Shaping a minibinder against a Roseibium polyisoprenoid-binding protein

The target was a polyisoprenoid-binding protein from Roseibium, or possibly one domain of it, and the binder was a helical protein of 66 residues. All structures and binding effects here were computed, not measured.

Target sequence: MHTVKLIAATALLPLVFGSLPATAATWDVDEAESKLGFEVKQGDGTVKGTFPDWSASIDLDPTALETAVITAQVQTTTINTGVAEVDSMLPGADFFDVNTFPVAEFLSQNVRLVGGNNYEADGTLSVRGIVHPAKLTFTLDIDGNKAHAVGEAKVKRLDYDIGKTVNSDTLGNVVTVSFDLKAVQQ

Starting binder: MSSDELDFEGMSKKEIIKELKKVFKELQSNDSEEEVKEFEDNLKKSTKKDMEPEWRFLIAIRNARQ

Here is the predicted structure of the unmutated complex.
Amino acid sequence: MHTVKLIAATALLPLVFGSLPATAATWDVDEAESKLGFEVKQGDGTVKGTFPDWSASIDLDPTALETAVITAQVQTTTINTGVAEVDSMLPGADFFDVNTFPVAEFLSQNVRLVGGNNYEADGTLSVRGIVHPAKLTFTLDIDGNKAHAVGEAKVKRLDYDIGKTVNSDTLGNVVTVSFDLKAVQQ
Amino acid sequence: MSSDELDFEGMSKKEIIKELKKVFKELQSNDSEEEVKEFEDNLKKSTKKDMEPEWRFLIAIRNARQ
């Protein structure tokens, strides 16, 4: 008779105390307030441009960086330097080859704090269907549910066969990709 | 069309190299003689067809900076 009462109390406790696993914080990028640009040395000056059409998926909890996931996609056909002839060349087979490879993609593998508000994200960059390691370096400022990330990646264009027919003496190999992102926590 | 427009297709390889060398020097104010020679020597190893992207790129940049 006494054993029946104990079983009923035990069964209720497991069902009541089931807790959800902790989830990474998810951020919605404000594309209107965010910018993705690049620059590369050319002679004494630079070639500068923007990538107007891009998106990012960001799961990042600063207190649990091992769970962070960053992905970004760039529609390379929308590249804009403001120099008409260059803008006509960059989508072509010698550069981005956008008819074959319309999207460049970054996938994070490891996000870490390096000190203060400075972060690094190691991952892979795919351009022209060619994949290489890449690193983002950025500052991250969080104020309530708002985040502001400012950073860059150094990309060797010749590793992706971008503009192989333009000598590195005339167009630098290292492209600085810069970003200034604003996001709101879901 | 401007009197400064050049016709890549109608130019010889020698004429293309001469013009590219001129534009290279205009865009790099601190050229050494060695840097110019190396640039020219690399062009001499290329075919005319393979020089067309560099031609289009350098001419476009020079024209944008005028």
């Amino acid at each position: 008779m006494h054993t029946v009462k104990l079983i009923a109390a035990t069964a209720l406790l497991p069902l009541v105390f089931g807790s959800l696993p902790a989830t990474a914080a998810t951020w919605d990028v404000d594309e209107a307030e965010s910018k993705l640009g690049f620059e590369v040395k050319q002679g004494d000056g630079t070639v500068k441009g923007t990538f107007p059409d891009w998106s990012a998926s960001i799961d990042l909890d600063p207190t649990a960086l091992e769970t962070a996931v960053i992905t970004a996609q760039v529609q390379t056909t929308t590249i804009n330097t403001g120099v008409a002839e260059v803008d006509s060349m960059l989508p072509g087979a010698d550069f981005f080859d956008v008819n074959t490879f319309p999207v460049a993609e970054f996938l994070s593998q490891n996000v870490r704090l390096v000190g203060g508000n400075n972060y690094e994200a190691d991952g892979t960059l795919s351009v022209r269907g060619i994949v290489h390691p890449a690193k983002l370096t950025f500052t991250l400022d969080i104020d309530g549910n708002k985040a502001h990330a400012v950073g860059e990646a150094k990309v060797k264009r010749l590793d992706y066969d971008i503009g192989k027919t333009v000598n590195s003496d005339t167009l630098g190999n290292v492209v600085t990709v810069s970003f200034d992102l604003k996001a709101v926590q879901q | 069309m401007s009197s400064d427009e050049l016709d890549f297709e109608g130019m010889s390889k020698k004429e293309i190299i001469k013009e590219l060398k001129k534009v290279f020097k205009e865009l790099q104010s601190n050229d050494s003689e060695e840097e110019v020679k190396e640039f020219e020597d690399n062009l001499k190893k290329s075919t005319k067809k393979d020089m067309e992207p560099e031609w289009r790129f350098l001419i476009a940049i020079r024209n944008a900076r005028q």

The starting design rested mainly on its third helix. There, binder F57 lay among target Q42, V86, M89, V166 and L171, flanked by binder R56, which paired with target E85, and binder E54, which hydrogen-bonded to target T170. Binder L27 and S29 held the target loop at D44. Each mutant was compared with the baseline, the best design up to that point. Substitutions always refer to the binder.

Mutant 1. L27→H replaced a residue at the end of the first helix whose backbone hydrogen-bonded to that of target D44. The variant was predicted to be affinity-lowering. The backbone bond survived, but binder F57 lost touch with target M89 and V166, and contacts near target T165 were rearranged. Histidine may have shifted how the binder sat, loosening its hydrophobic centre.

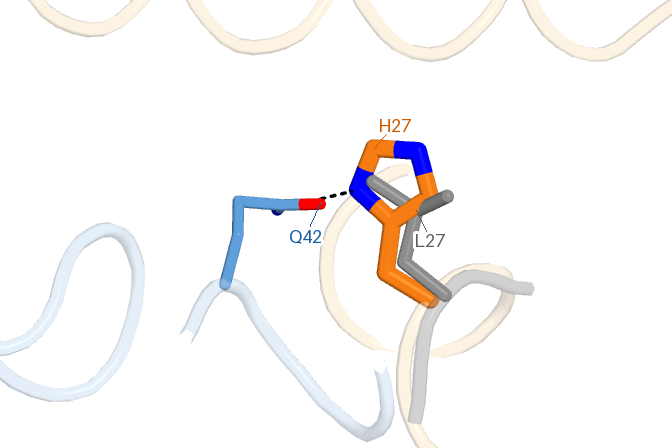
L27→H near target Q42, with the old side chain gray, the new one orange and target residues blue. Each close-up shows one of several predicted models, with close polar atoms joined by dashes; a bond that most other predictions lack is treated as absent in the text.

Mutant 2. E54→T shortened a side chain that touched target V166 and hydrogen-bonded to target T170. The computed binding call was a loss, and the binder could no longer be placed reliably. Threonine was probably too short to reach T170, and its β-branching also suits helices poorly.

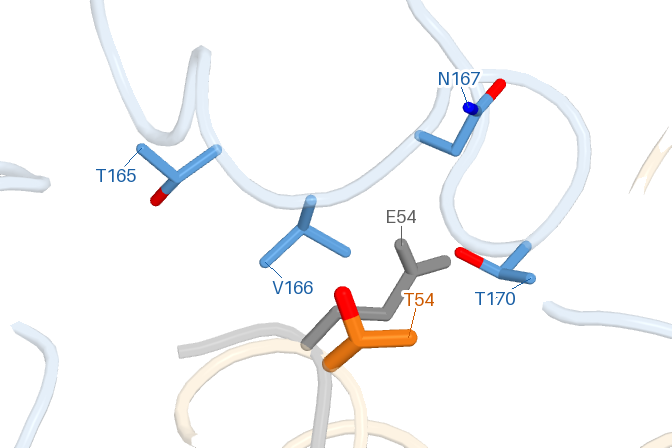
E54→T, laid onto the earlier design's pose, with target T165, V166, N167 and T170.

Mutant 3. F24→V + E54→D + L58→I + A64→L changed three residues touching target T170, along with the alanine against target V83. This binder was modelled as gripping far worse, and its position became uncertain. Shortening residue 54 again was a plausible cause, but the four effects could not be separated.

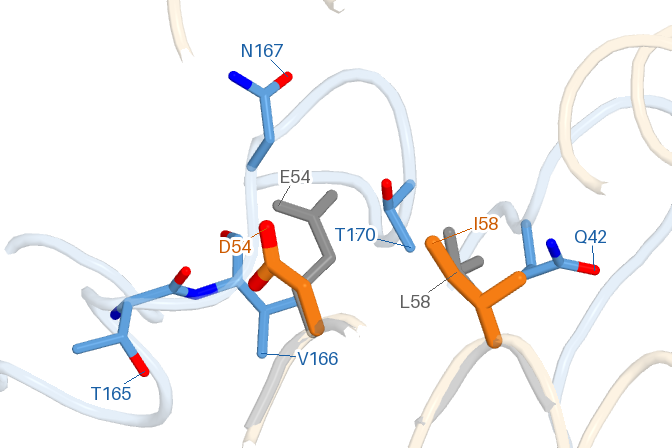
E54→D and L58→I with target Q42, T165, V166, N167 and T170.

Mutant 4. In N30→P + F39→A + D50→E + I61→L, the old F39 leaned on target T170, N30 grazed target D44, I61 brushed target Q42, V47 and V86, and D50 had no steady partner. Predicted binding went down sharply, and no dependable complex emerged. A stiffened loop or the missing aromatic ring could have disturbed the binder's shape, though neither was tested alone.

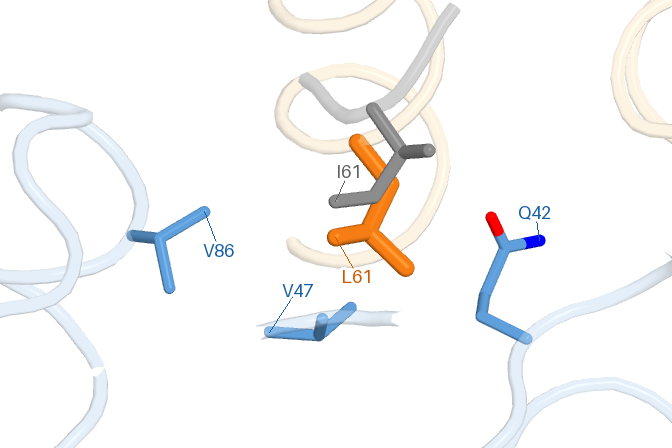
I61→L with target Q42, V47 and V86.

Mutant 5. Q28→N + N42→D + D50→E altered a contact with target G43, a faint one with target N167, and a position without a regular partner. Binding was expected to be stronger than the baseline's. Binder D42 hydrogen-bonded to target N167, while N28 only skimmed the surface and E50 found no steady contact. Binder F39 also reached target N167, and binder I61 settled against target Q42, suggesting a closer overall fit. All three substitutions were carried forward.

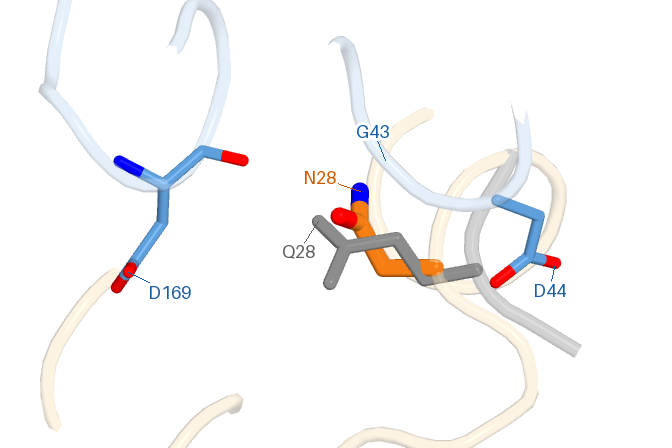
Q28→N with target G43, D44 and D169.

Mutant 6. D42→G removed the side chain that had just bonded to target N167. The variant was predicted to be affinity-preserving. Glycine made no lasting contact, so that hydrogen bond apparently contributed little and was unlikely to explain the previous gain alone. The baseline kept D42.

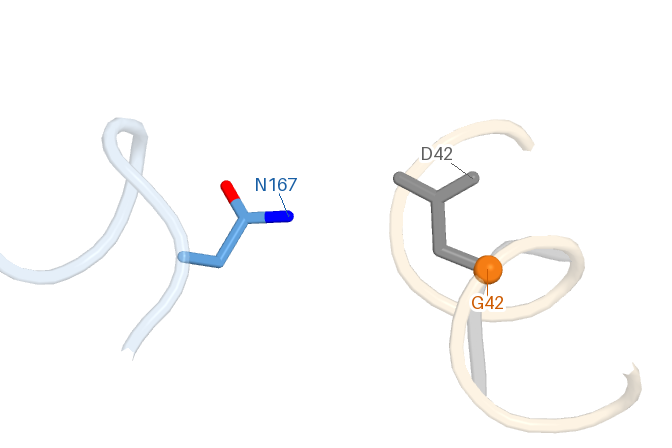
D42→G with target N167.

Mutant 7. F24→K + E54→L + I61→Q replaced residues touching target D169, the V166–T170 loop and Q42, respectively. E54 by then hydrogen-bonded to both target T170 and the backbone of target N167. The computed call was a large loss, with no trustworthy placement. Leucine could make neither bond, which fitted the earlier results at position 54, although the two new polar residues may also have hurt.

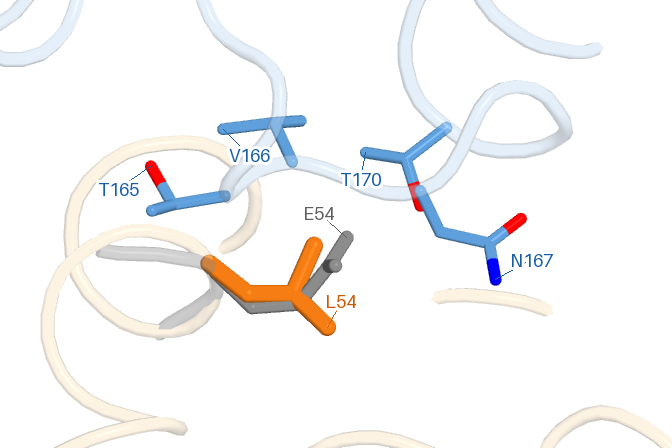
E54→L, laid onto the earlier design's pose, with target T165, V166, N167 and T170.

Mutant 8. F57→M exchanged the central ring, which touched target Q42, V86, M89, V166, T170 and L171. With it, the binder was predicted to grip better. Methionine gave up Q42 and L171, kept the others and reached target F95. Its flexible, unbranched chain probably fitted this hydrophobic hollow better than a rigid ring did. The gain came despite the loss of binder D42's hydrogen bond, and M57 joined the baseline.

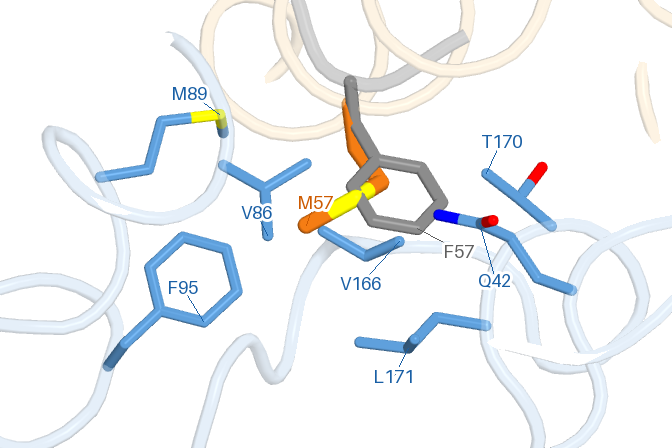
F57→M among target Q42, V86, M89, F95, V166, T170 and L171.

Mutant 9. In F24→Y + L27→I + N28→K + L58→F, the old F24 met target N167 and D169, L27 bonded to the backbone of target D44, N28 touched target D169, and L58 touched target T170. Modelled binding fell steeply. Binder K28 gained a salt bridge to D169 and F58 still met T170, but Y24 kept only a faint contact and I27 lost the backbone bond. Binder M57 and A64 also came away from target V86 and V83. The new charge pair apparently could not offset a poorer fit.

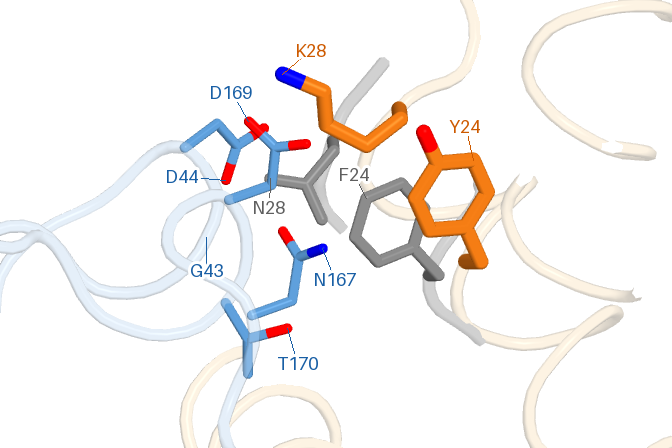
F24→Y and N28→K with target G43, D44, N167, D169 and T170.

Mutant 10. I61→F enlarged a residue lying against target Q42 and T170. The variant was expected to bind more strongly than the baseline. The ring left T170 but covered target Q42, V47, V86 and L171. It likely filled hydrophobic space that isoleucine could not, including surface vacated when residue 57 became methionine. F61 was retained.

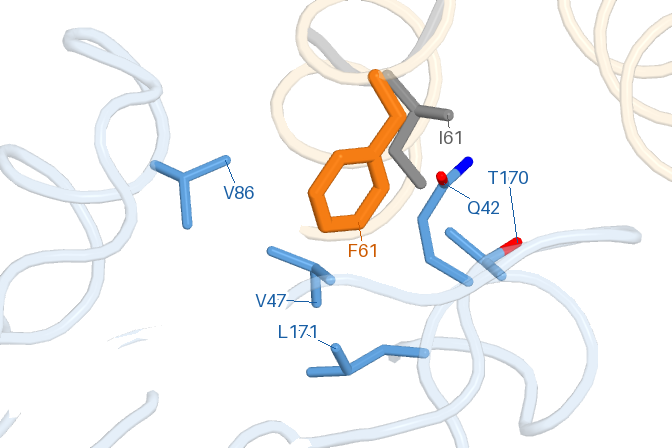
I61→F with target Q42, V47, V86, T170 and L171.

Mutant 11. E50→N + L58→A + F61→R altered that ring, the leucine against target T170, and a residue whose backbone now bonded to target T165. The variant was predicted to be strongly affinity-lowering. Binder N50 kept the backbone bond, but A58 scarcely reached T170. Binder R61 hydrogen-bonded to the backbone of target Q42 while abandoning V47, V86 and L171, and binder M57 lost V86 too. Reduced hydrophobic burial was the likely cost.

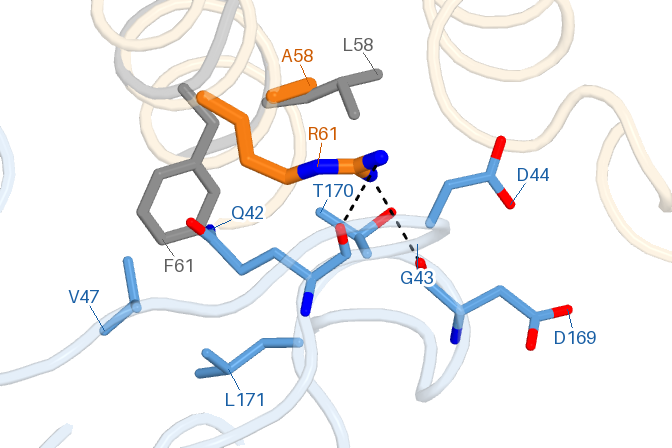
F61→R and L58→A with target Q42, V47, T170, L171 and their neighbours.

Mutant 12. D31→S + R56→M + L58→V + F61→L removed a negative charge near target D169, the arginine engaging target E85, S88 and M89, the leucine on target T170, and the ring at 61. The computed call was a heavy loss. Binder S31 had no stable partner and V58 still touched T170, but M56 kept only M89 and L61 only Q42. Losing polar anchoring and hydrophobic coverage together probably outweighed any relief of charge repulsion.

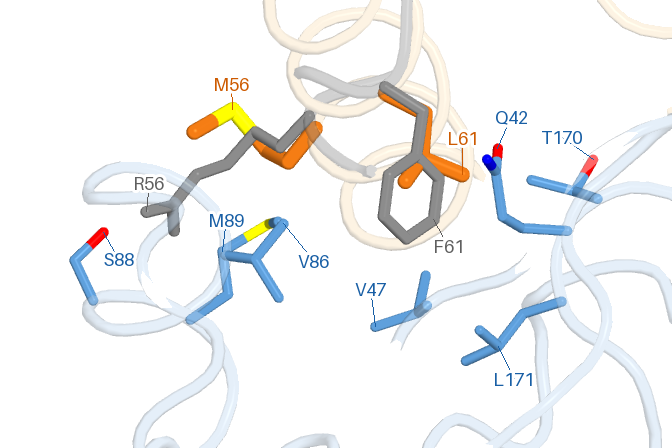
F61→L and R56→M with target Q42, V47, V86, S88, M89, T170 and L171.

Mutant 13. E50→G + R56→K + A60→G + F61→V revisited the arginine and the ring, plus the residues contacting target T165 and E85. This binder was modelled as gripping much worse. Despite its positive charge, binder K56 made neither the salt bridge to target E85 nor the bond to S88. Binder V61 touched only target Q42, and both glycines made faint contacts and may have destabilized the helix. New contacts from binder M57 to target Q42 and L171 evidently did not compensate.

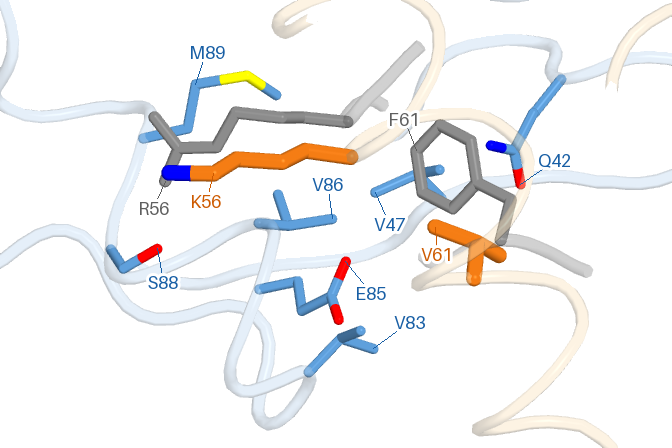
F61→V and R56→K with target Q42, V47, V83, E85, V86, S88 and M89.

Mutant 14. In N30→K + D31→N + F39→Y + S46→L, the old N30 grazed target D44, D31 sat near the like-charged target D169, F39 touched target N167, and S46 had no consistent contact. Predicted binding went up. Binder N31 hydrogen-bonded to D169 and L46 reached target T165, while K30 and Y39 behaved much like their predecessors. Trading repulsion for a hydrogen bond and adding a nonpolar contact plausibly helped, though no substitution was isolated. All four were kept.

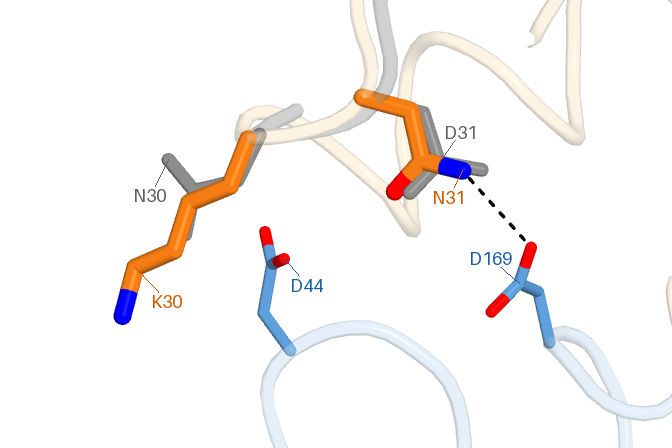
D31→N and N30→K with target D44 and D169.

Mutant 15. R56→P replaced the residue that salt-bridged to target E85, hydrogen-bonded to S88 and lay against M89. Binding was expected to be far weaker than the baseline's, and the complex could not be modelled with confidence. Proline lacks arginine's charge and reach, and it probably also distorted the main binding helix.

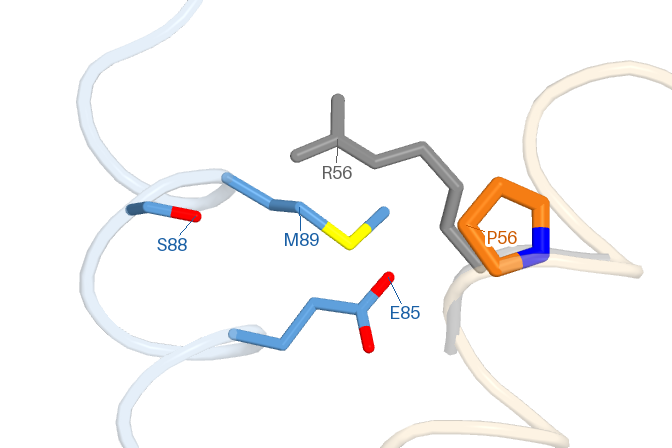
R56→P with target E85, S88 and M89.

The best design was mutant 14, which had a confidently modelled interface and was predicted to bind far better than the start. It carried Q28→N + N30→K + D31→N + F39→Y + N42→D + S46→L + D50→E + F57→M + I61→F.

Final binder: MSSDELDFEGMSKKEIIKELKKVFKELNSKNSEEEVKEYEDDLKKLTKKEMEPEWRMLIAFRNARQ

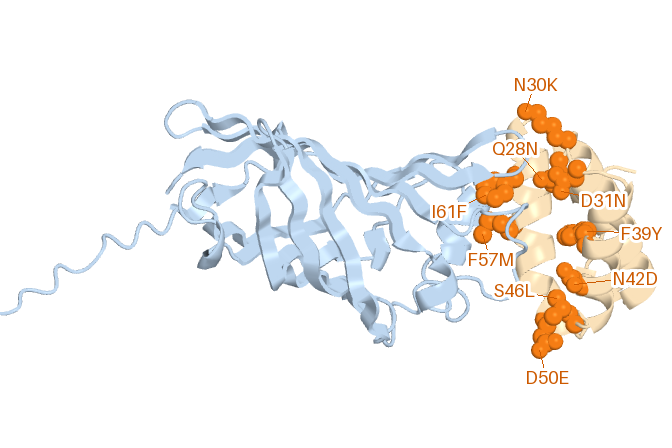
The whole final complex, with the target pale blue, the binder pale orange and side chains that differ from the start as orange spheres.

Against this target, the predictions favored a helix with a hydrophobic centre and polar anchors on either side. The centre preferred flexible methionine at binder position 57, against target V86, M89, F95 and V166, and an aromatic ring at 61, over target Q42, V47, V86 and L171. The favored anchors were binder R56, for target E85 and S88, and binder E54, for target N167 and T170. Leucine did better than histidine at binder 27, beside the target's D44 loop. With less certainty, the predictions supported keeping binder F24 and L58, a neutral hydrogen-bonding residue at 31 near target D169, and a nonpolar one at 46 near target T165. They disfavored shortening residue 54, replacing R56 (especially with proline), and combinations that made residue 61 smaller or polar.